# A helical minibinder against a Biomphalaria fatty-acid binding protein

The starting design is an 81-residue minibinder set against the strands of a cytosolic fatty-acid binding protein domain-containing protein from Biomphalaria.

Target sequence: MAQAFAGVWKIQKIEGAEEYFNAIGHAEMAKDIANITEVEVQVVGKTVTTISKFEGKDNKVDIVVLDDTTEKEGPDGVKIVSKAYMDGATFRQEGSAGNDNWKVTRYIQDGASISEIIAKGTTLKITMVKA

Starting design: LMEEFKERAEFLSHKGTAREIERSLLQLIRVFKRLRRKEARAELGGGGDEAEVERRADAFERLMRREARRLLREAKRRLAQ

Co-folded model of the target and the binder:
């Protein structure tokens, strides 16, 4: 089920990035996401590892354990806490950064990986296709 | 738990520059140390002996760091070729 997200992906479309990143106070990140050249996802057991490759910047690695809590430090030093799980074939992650709550929903549609990130009344939508 | 760590670490050791590999391996160690604490709490019956939980997590961390150093050395050799 989570294995459907594994592989090497390229971003096809980004919707809502400026509004989303402005709303969460990190407007500069809209440019960063536009510079992603490749996303590689490995799924083994309950561990989902995502490597985002950027033009001109170091890779970003995100490691999530399904059915467990993930803690990491955000760009402002604010503790980010989340839980991730599979809801059927849909990946869901729900968490907080300080007083802000956010949700990720990810699913496969026609071979594309669709991610919807919701925070502060805004939605960032990212469409990826197999590279 | 150590076998799962090794598989993830091997994967990451092939991704990026030596600096990026080192950074990602440290991230993985933090994730797996937290998992080891959870495992240790269950082993101790949830009795609240946090000092022993941390001792067990620290021991596991030392093993993970040894493996990470081995992988980083191998990666540096590959990247120098």
């Amino acid at each position: 089920m989570a294995q459907a997200f594994a592989g090497v992906w390229k971003i096809q479309k980004i919707e809502g990035a400026e509004e989303y990143f402005n709303a969460i106070g990190h407007a500069e990140m809209a440019k960063d996401i536009a510079n992603i050249t490749e996303v590689e996802v490995q799924v083994v057991g309950k561990t989902v590892t995502t490597i985002s490759k950027f033009e001109g910047k170091d890779n970003k690695v995100d490691i999530v354990v399904l059915d467990d809590t993930t803690e990491k430090e955000g760009p402002d030093g604010v503790k980010i806490v989340s839980k991730a799980y599979m809801d059927g074939a849909t990946f869901r992650q729900e968490g907080s950064a300080g007083n802000d709550n956010w949700k990720v929903t990810r699913y496969i549609q026609d071979g594309a990986s669709i991610s919807e990130i919701i925070a502060k009344g805004t939605t960032l939508k990212i469409t990826m296709v197999k590279a | 738990l150590m076998e799962e760590f090794k598989e993830r670490a091997e994967f990451l050791s092939h991704k990026g520059t030596a600096r990026e590999i080192e950074r990602s391996l440290l991230q993985l160690i933090r994730v797996f140390k937290r998992l080891r604490r959870k495992e240790a709490r269950a082993e101790l019956g949830g009795g609240g002996d946090e000092a022993e939980v941390e001792r067990r997590a620290d021991a596991f961390e030392r093993l993970m760091r040894r493996e990470a150093r081995r992988l980083l050395r191998e990666a540096k050799r590959r990247l120098a070729q």

All structures and binding outcomes here come from computation, not experiment.

The binder's first helix lays E7, R8, F11 and L12 over a patch formed by target E40, Q42, V44, T47 and I51, and the following loop pairs K15 with target E40. The second helix runs from target D58 and N59, along V61, I63 and V65, to D68, which pairs with binder R34 and K38.

Every replacement is in the binder, and each mutant is compared with the parent, the best design so far.

## 1. Positions 7 and 12

With E to R at position 7 and L to V at position 12, predicted binding is far weaker. In the parent, E7 rests on target V44 and L12 on target I51. Valine may be too short to reach, but the mutant has no reliable pose to check.

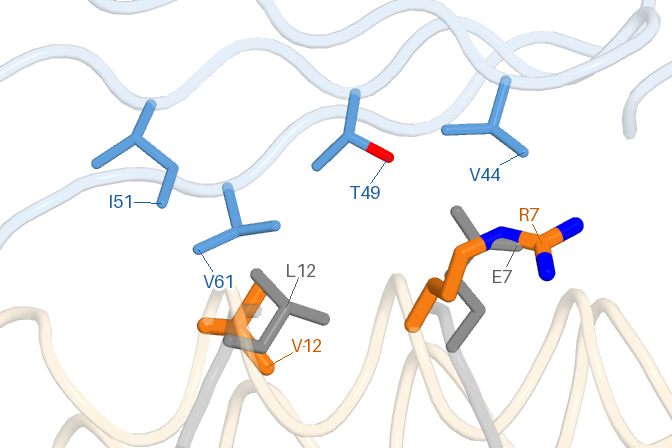
E to R at position 7 and L to V at position 12 near target V44 and I51, with old side chains gray, new ones orange and target residues blue. In every panel, a dashed line is a polar contact in that particular model; the text goes by what most predictions agree on, which may be fewer bonds.

## 2. Positions 12 and 35

The mutant with L to R at position 12 and L to A at position 35 scores far below the parent. These leucines cover target I51 and V65. No dependable pose emerges, plausibly because both helices give up nonpolar packing.

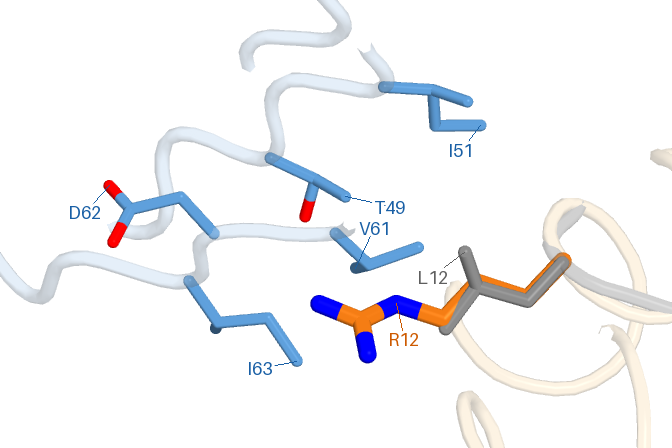
L to R at position 12, overlaid on the parent's pose, near target T49, I51 and V61.

## 3. Positions 8 and 20

Combining R to S at position 8 with E to K at position 20 improves the modelled interface. Serine only grazes target V44 and T47, where arginine packed. Lysine keeps the hydrogen bond to the target N59 backbone and removes an acid from beside target D58, which may relieve repulsion. Binder R19 loses its salt bridge to D58, while F11 and L12 gain target T49. This mutant becomes the parent.

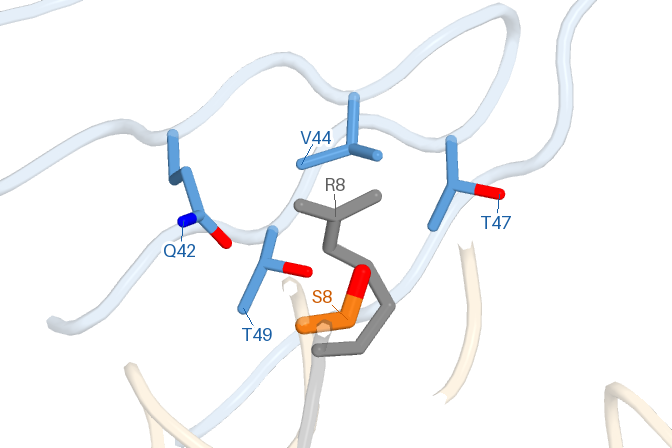
R to S at position 8, near target Q42, V44 and T47.

## 4. Positions 7 and 8

E to D at position 7 and S to D at position 8 are predicted to destabilize the complex severely. The pose is uncertain, but short carboxylates probably make poor neighbors for target V44, and aspartate tends to weaken helices.

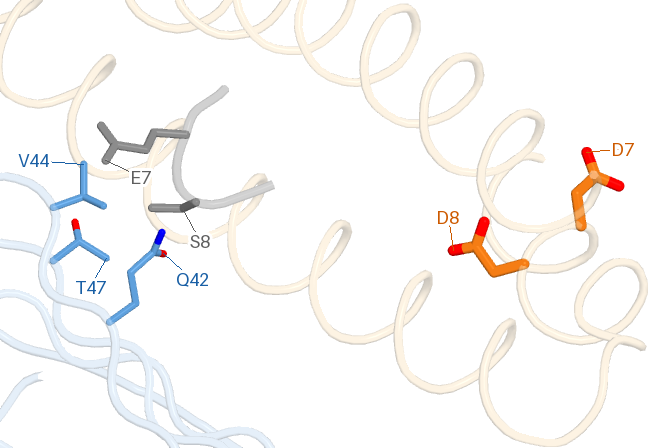
E to D at position 7 and S to D at position 8, overlaid on the parent's pose, near target V44 and T47.

## 5. Positions 4 and 15

E to Y at position 4 and K to N at position 15 leave predicted binding about the same. Tyrosine keeps target V44 and adds G45. Asparagine gives up the salt bridge to target E40, but hydrogen-bonds to target K53, which lay uncomfortably near the lysine. These changes may cancel, and the parent stays.

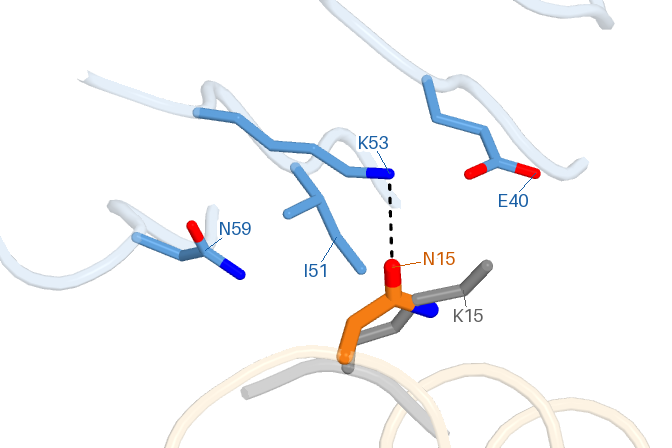
K to N at position 15, near target E40, I51 and K53.

## 6. Positions 20 and 35

The mutant carrying K to A at position 20 and L to K at position 35 scores level with the parent and is not kept. Alanine lets go of target N59. The new lysine still lies on target V65 and hydrogen-bonds to T47, so its long aliphatic stem may stand in for leucine.

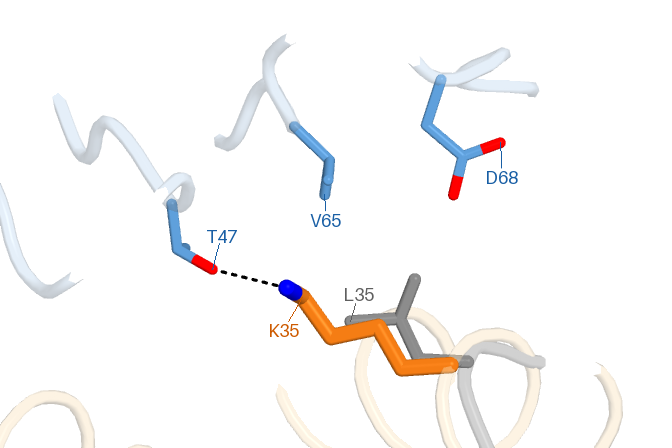
L to K at position 35, near target T47, V65 and D68.

## 7. Positions 4 and 12

After E to K at position 4 and L to F at position 12, the modelled interaction gets much weaker. E4 had touched target V44, and L12 sat among target T49, I51 and V61. A rigid ring may not fit there, though without a trustworthy pose the charge reversal is also suspect.

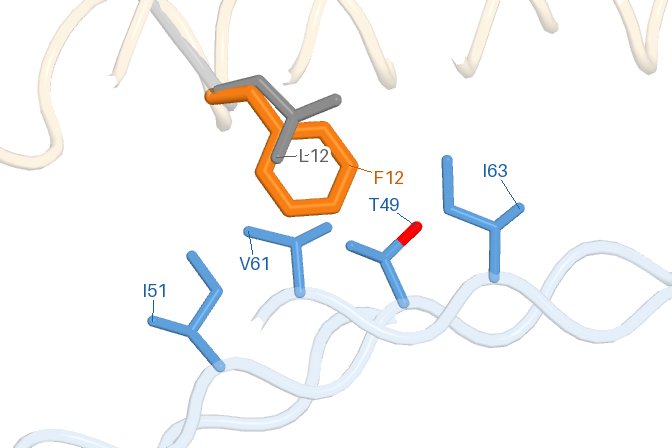
L to F at position 12, overlaid on the parent's pose, near target T49, I51 and V61.

## 8. Positions 11 and 34

With F to H at position 11 and R to S at position 34, the modelled interface deteriorates. Histidine hydrogen-bonds to target E40 but leaves T49 and I51. Serine loses arginine's salt bridge to target D68 and its hydrogen bond to the T69 backbone. Binder K38 takes over that bond, apparently without making up the losses.

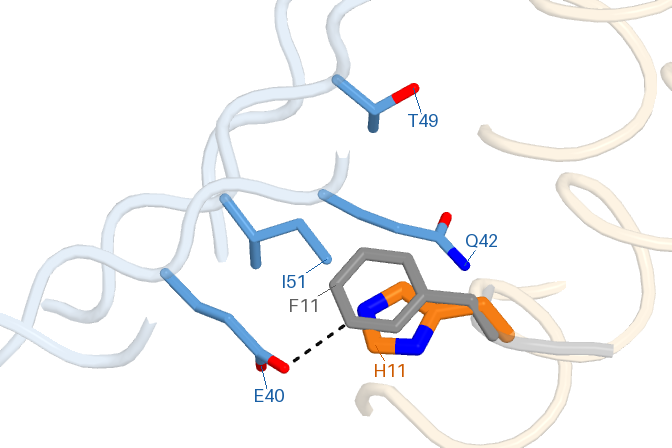
F to H at position 11, near target E40, Q42, T49 and I51.

## 9. Positions 8 and 27

S to I at position 8 and Q to F at position 27 are predicted to stabilize the complex. Isoleucine packs against target V44 and T47, which serine only brushed. Phenylalanine trades a hydrogen bond to the target V61 backbone for broad contact with D62, I63, T70 and K72. Both plausibly help by burying more surface, and this mutant becomes the parent.

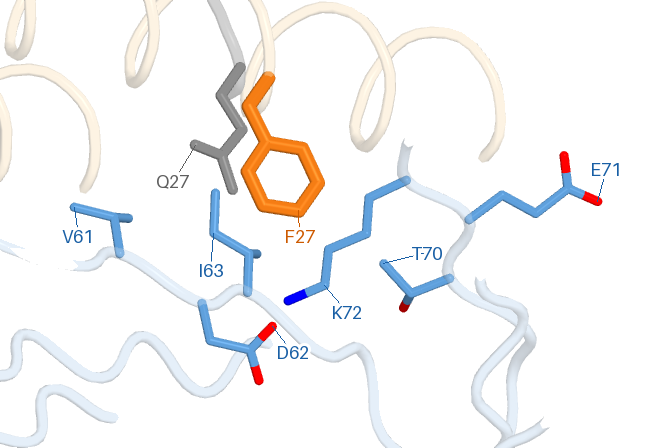
Q to F at position 27, near target D62, I63, T70 and K72.

## 10. Positions 28 and 38

Predicted binding is weaker with L to Y at position 28 and K to Q at position 38. Tyrosine keeps target I63, adds V61 and hydrogen-bonds to T49, but binder S24 and F27 lose some packing, perhaps pushed aside by its bulk. Glutamine reduces the salt bridge with target D68 to a neutral hydrogen bond.

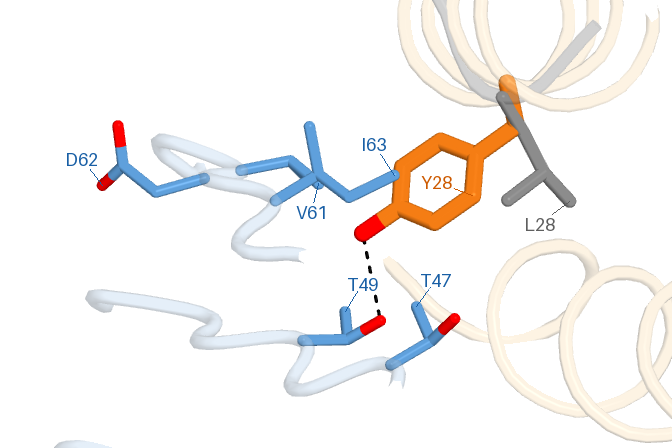
L to Y at position 28, near target T49, V61 and I63.

## 11. Positions 8 and 11

I to Y at position 8 and F to Y at position 11 yield a mutant that scores far below the parent. The model cannot place it reliably. A ring may crowd target V44 and T47, and the added hydroxyl at position 11 may be awkward to bury near target T49 and I51.

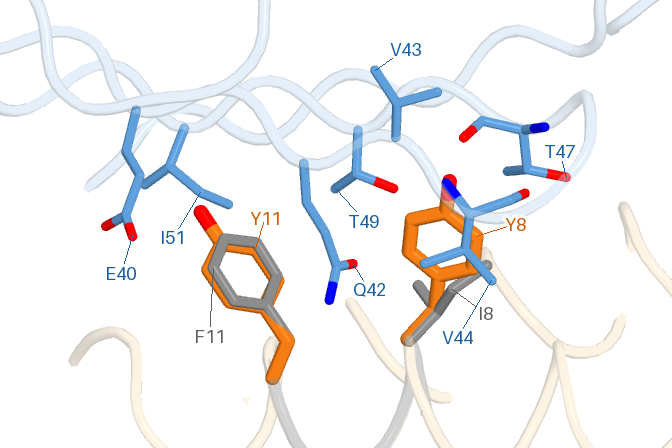
I to Y at position 8 and F to Y at position 11, overlaid on the parent's pose, near target V44, T47 and I51.

## 12. Positions 27 and 32

F to V at position 27 and F to A at position 32 make the modelled interaction much weaker. No convincing pose remains. Valine is unlikely to span target D62 to K72 as F27 did. Binder F32 only skimmed target T47, so its role may be to support the binder's fold.

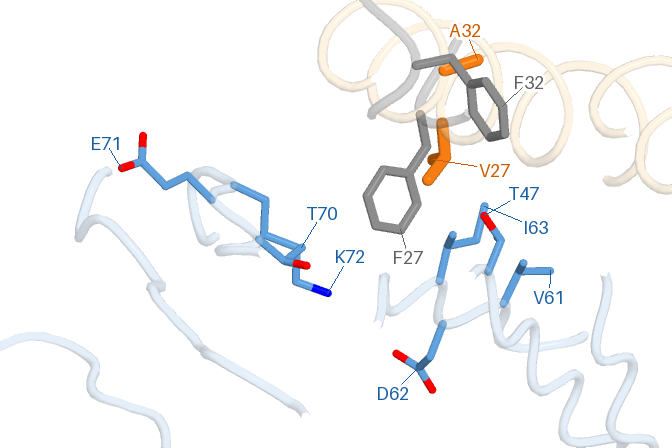
F to V at position 27 and F to A at position 32, near target T47, I63 and K72.

## 13. Positions 8 and 24

The modelled interface deteriorates sharply with I to N at position 8 and S to M at position 24. Asparagine keeps target V44 and T47 and hydrogen-bonds to T49, while methionine stays on target V61. Binder E4 gains hydrogen bonds too, but F27 loses target D62 and K72, and binder V31 loses target I63. The polar gains seem not to repay the lost packing.

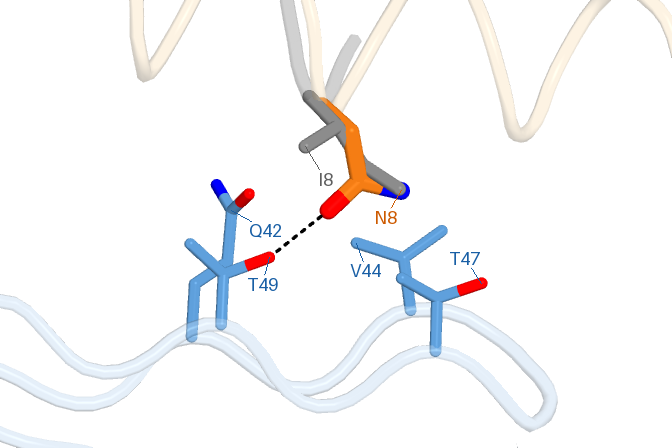
I to N at position 8, near target V44, T47 and T49.

## 14. Positions 4 and 8

E to K at position 4 and I to F at position 8 are predicted to destabilize the complex greatly. Both original residues touch target V44, and the mutant finds no credible pose. An aromatic ring may again be too large, although the same lysine also featured in mutant 7.

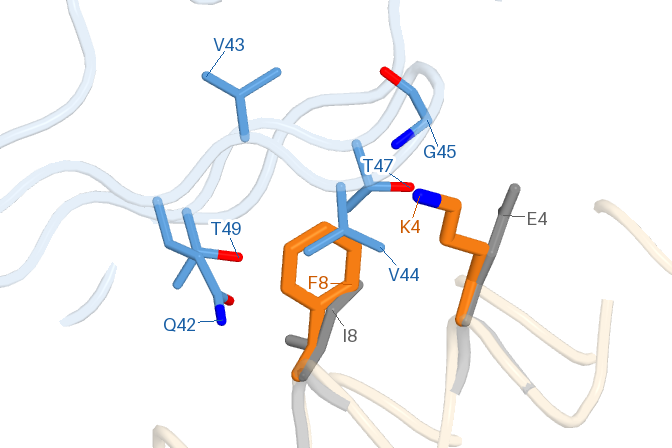
E to K at position 4 and I to F at position 8, overlaid on the parent's pose, near target V44 and T47.

## 15. Positions 20 and 24

With K to Y at position 20 and S to N at position 24, the mutant scores below the parent. Tyrosine rests on target D58, abandoning V61 and the N59 backbone, while asparagine stays on target V61. Alanine also lost N59 in mutant 6 without a net penalty, so that loss is an incomplete explanation.

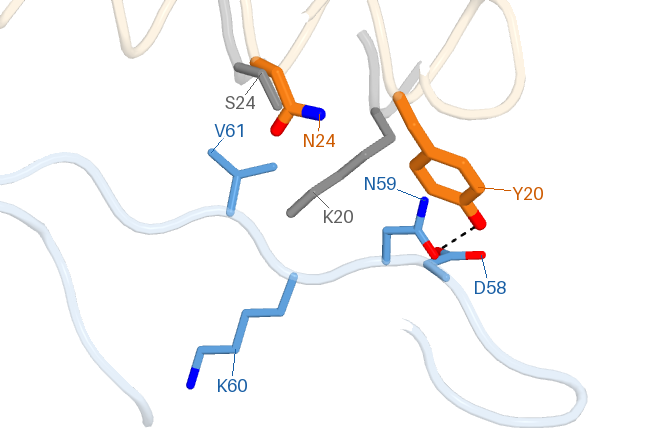
K to Y at position 20 and S to N at position 24, near target D58, N59 and V61.

## 16. Positions 8 and 32

Predicted binding is far weaker with I to N at position 8 and F to N at position 32. N8 still meets target V44 and T47, but N32 makes no lasting contact. Binder S24, F27 and V31 all lose packing, suggesting that the polar replacements unsettle the second helix.

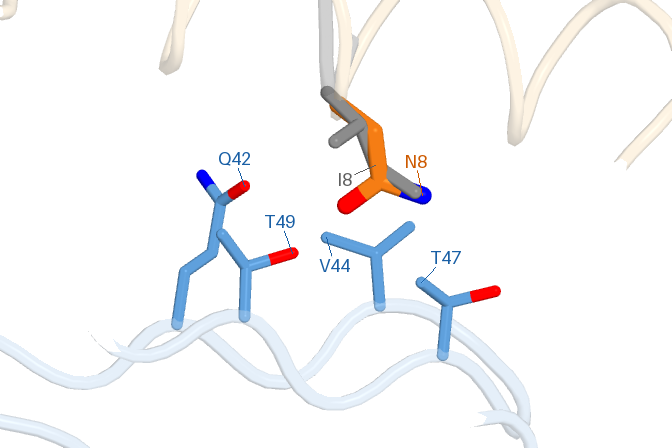
I to N at position 8, near target Q42, V44 and T47.

## 17. Positions 15 and 24

K to R at position 15 and S to A at position 24 leave the modelled interaction essentially unchanged. Arginine preserves the salt bridge to target E40 and the contact with I51, and alanine sits on target V61 as serine did. The parent is retained.

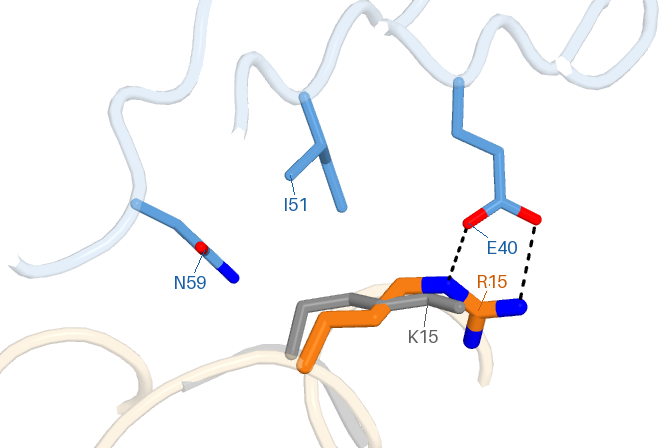
K to R at position 15, near target E40 and I51.

## 18. Positions 34 and 38

R to L at position 34 and K to L at position 38 give a mutant scoring far below the parent. Both salt bridges to target D68 disappear, along with the hydrogen bond to the T69 backbone. The leucines make almost no contact, probably because this acidic edge offers them little to cover.

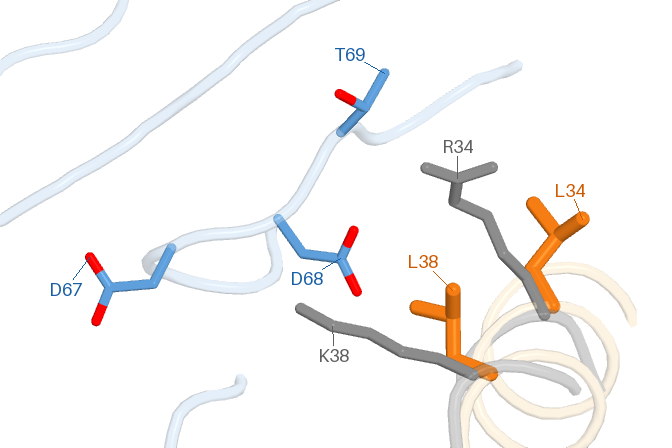
R to L at position 34 and K to L at position 38, near target D67, D68 and T69.

## The best design

Mutant 9 is the best overall, scoring far above the start with a confidently predicted interface. It differs from the start by I8, K20 and F27.

Its sequence: LMEEFKEIAEFLSHKGTARKIERSLLFLIRVFKRLRRKEARAELGGGGDEAEVERRADAFERLMRREARRLLREAKRRLAQ

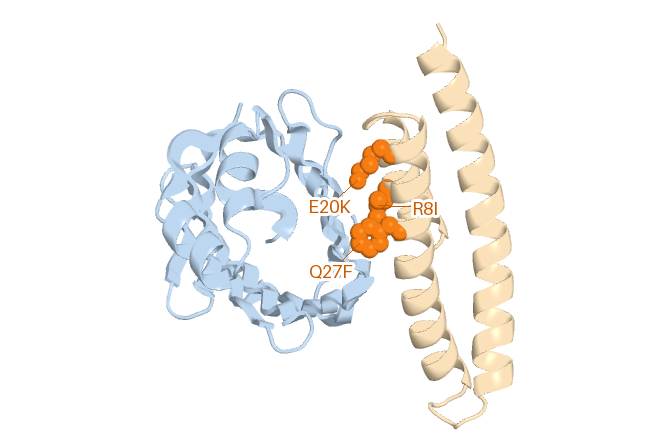
The whole complex, with the target pale blue, the binder pale orange and side chains that differ from the start as orange spheres.

## What this target wants

Because replacements came in pairs, individual preferences are inferences. The predictions favor a nonpolar center: binder I8 on target V44 and T47, F11 by target T49 and I51, F27 across target D62, I63, T70 and K72, and binder L28 and V31 on target I63. Binder L12 and F32 also seem worth keeping.

At the edges, they favor positive side chains at positions 34 and 38, facing target D68. Position 15 appears to accept lysine, arginine or asparagine, position 20 lysine or alanine, position 24 serine or alanine, and position 35 leucine or lysine.

They argue against aromatics, aspartate or asparagine at position 8, lysine at position 4, and probably an acid beside target D58. Above all, they discourage trading central packing for extra hydrogen bonds.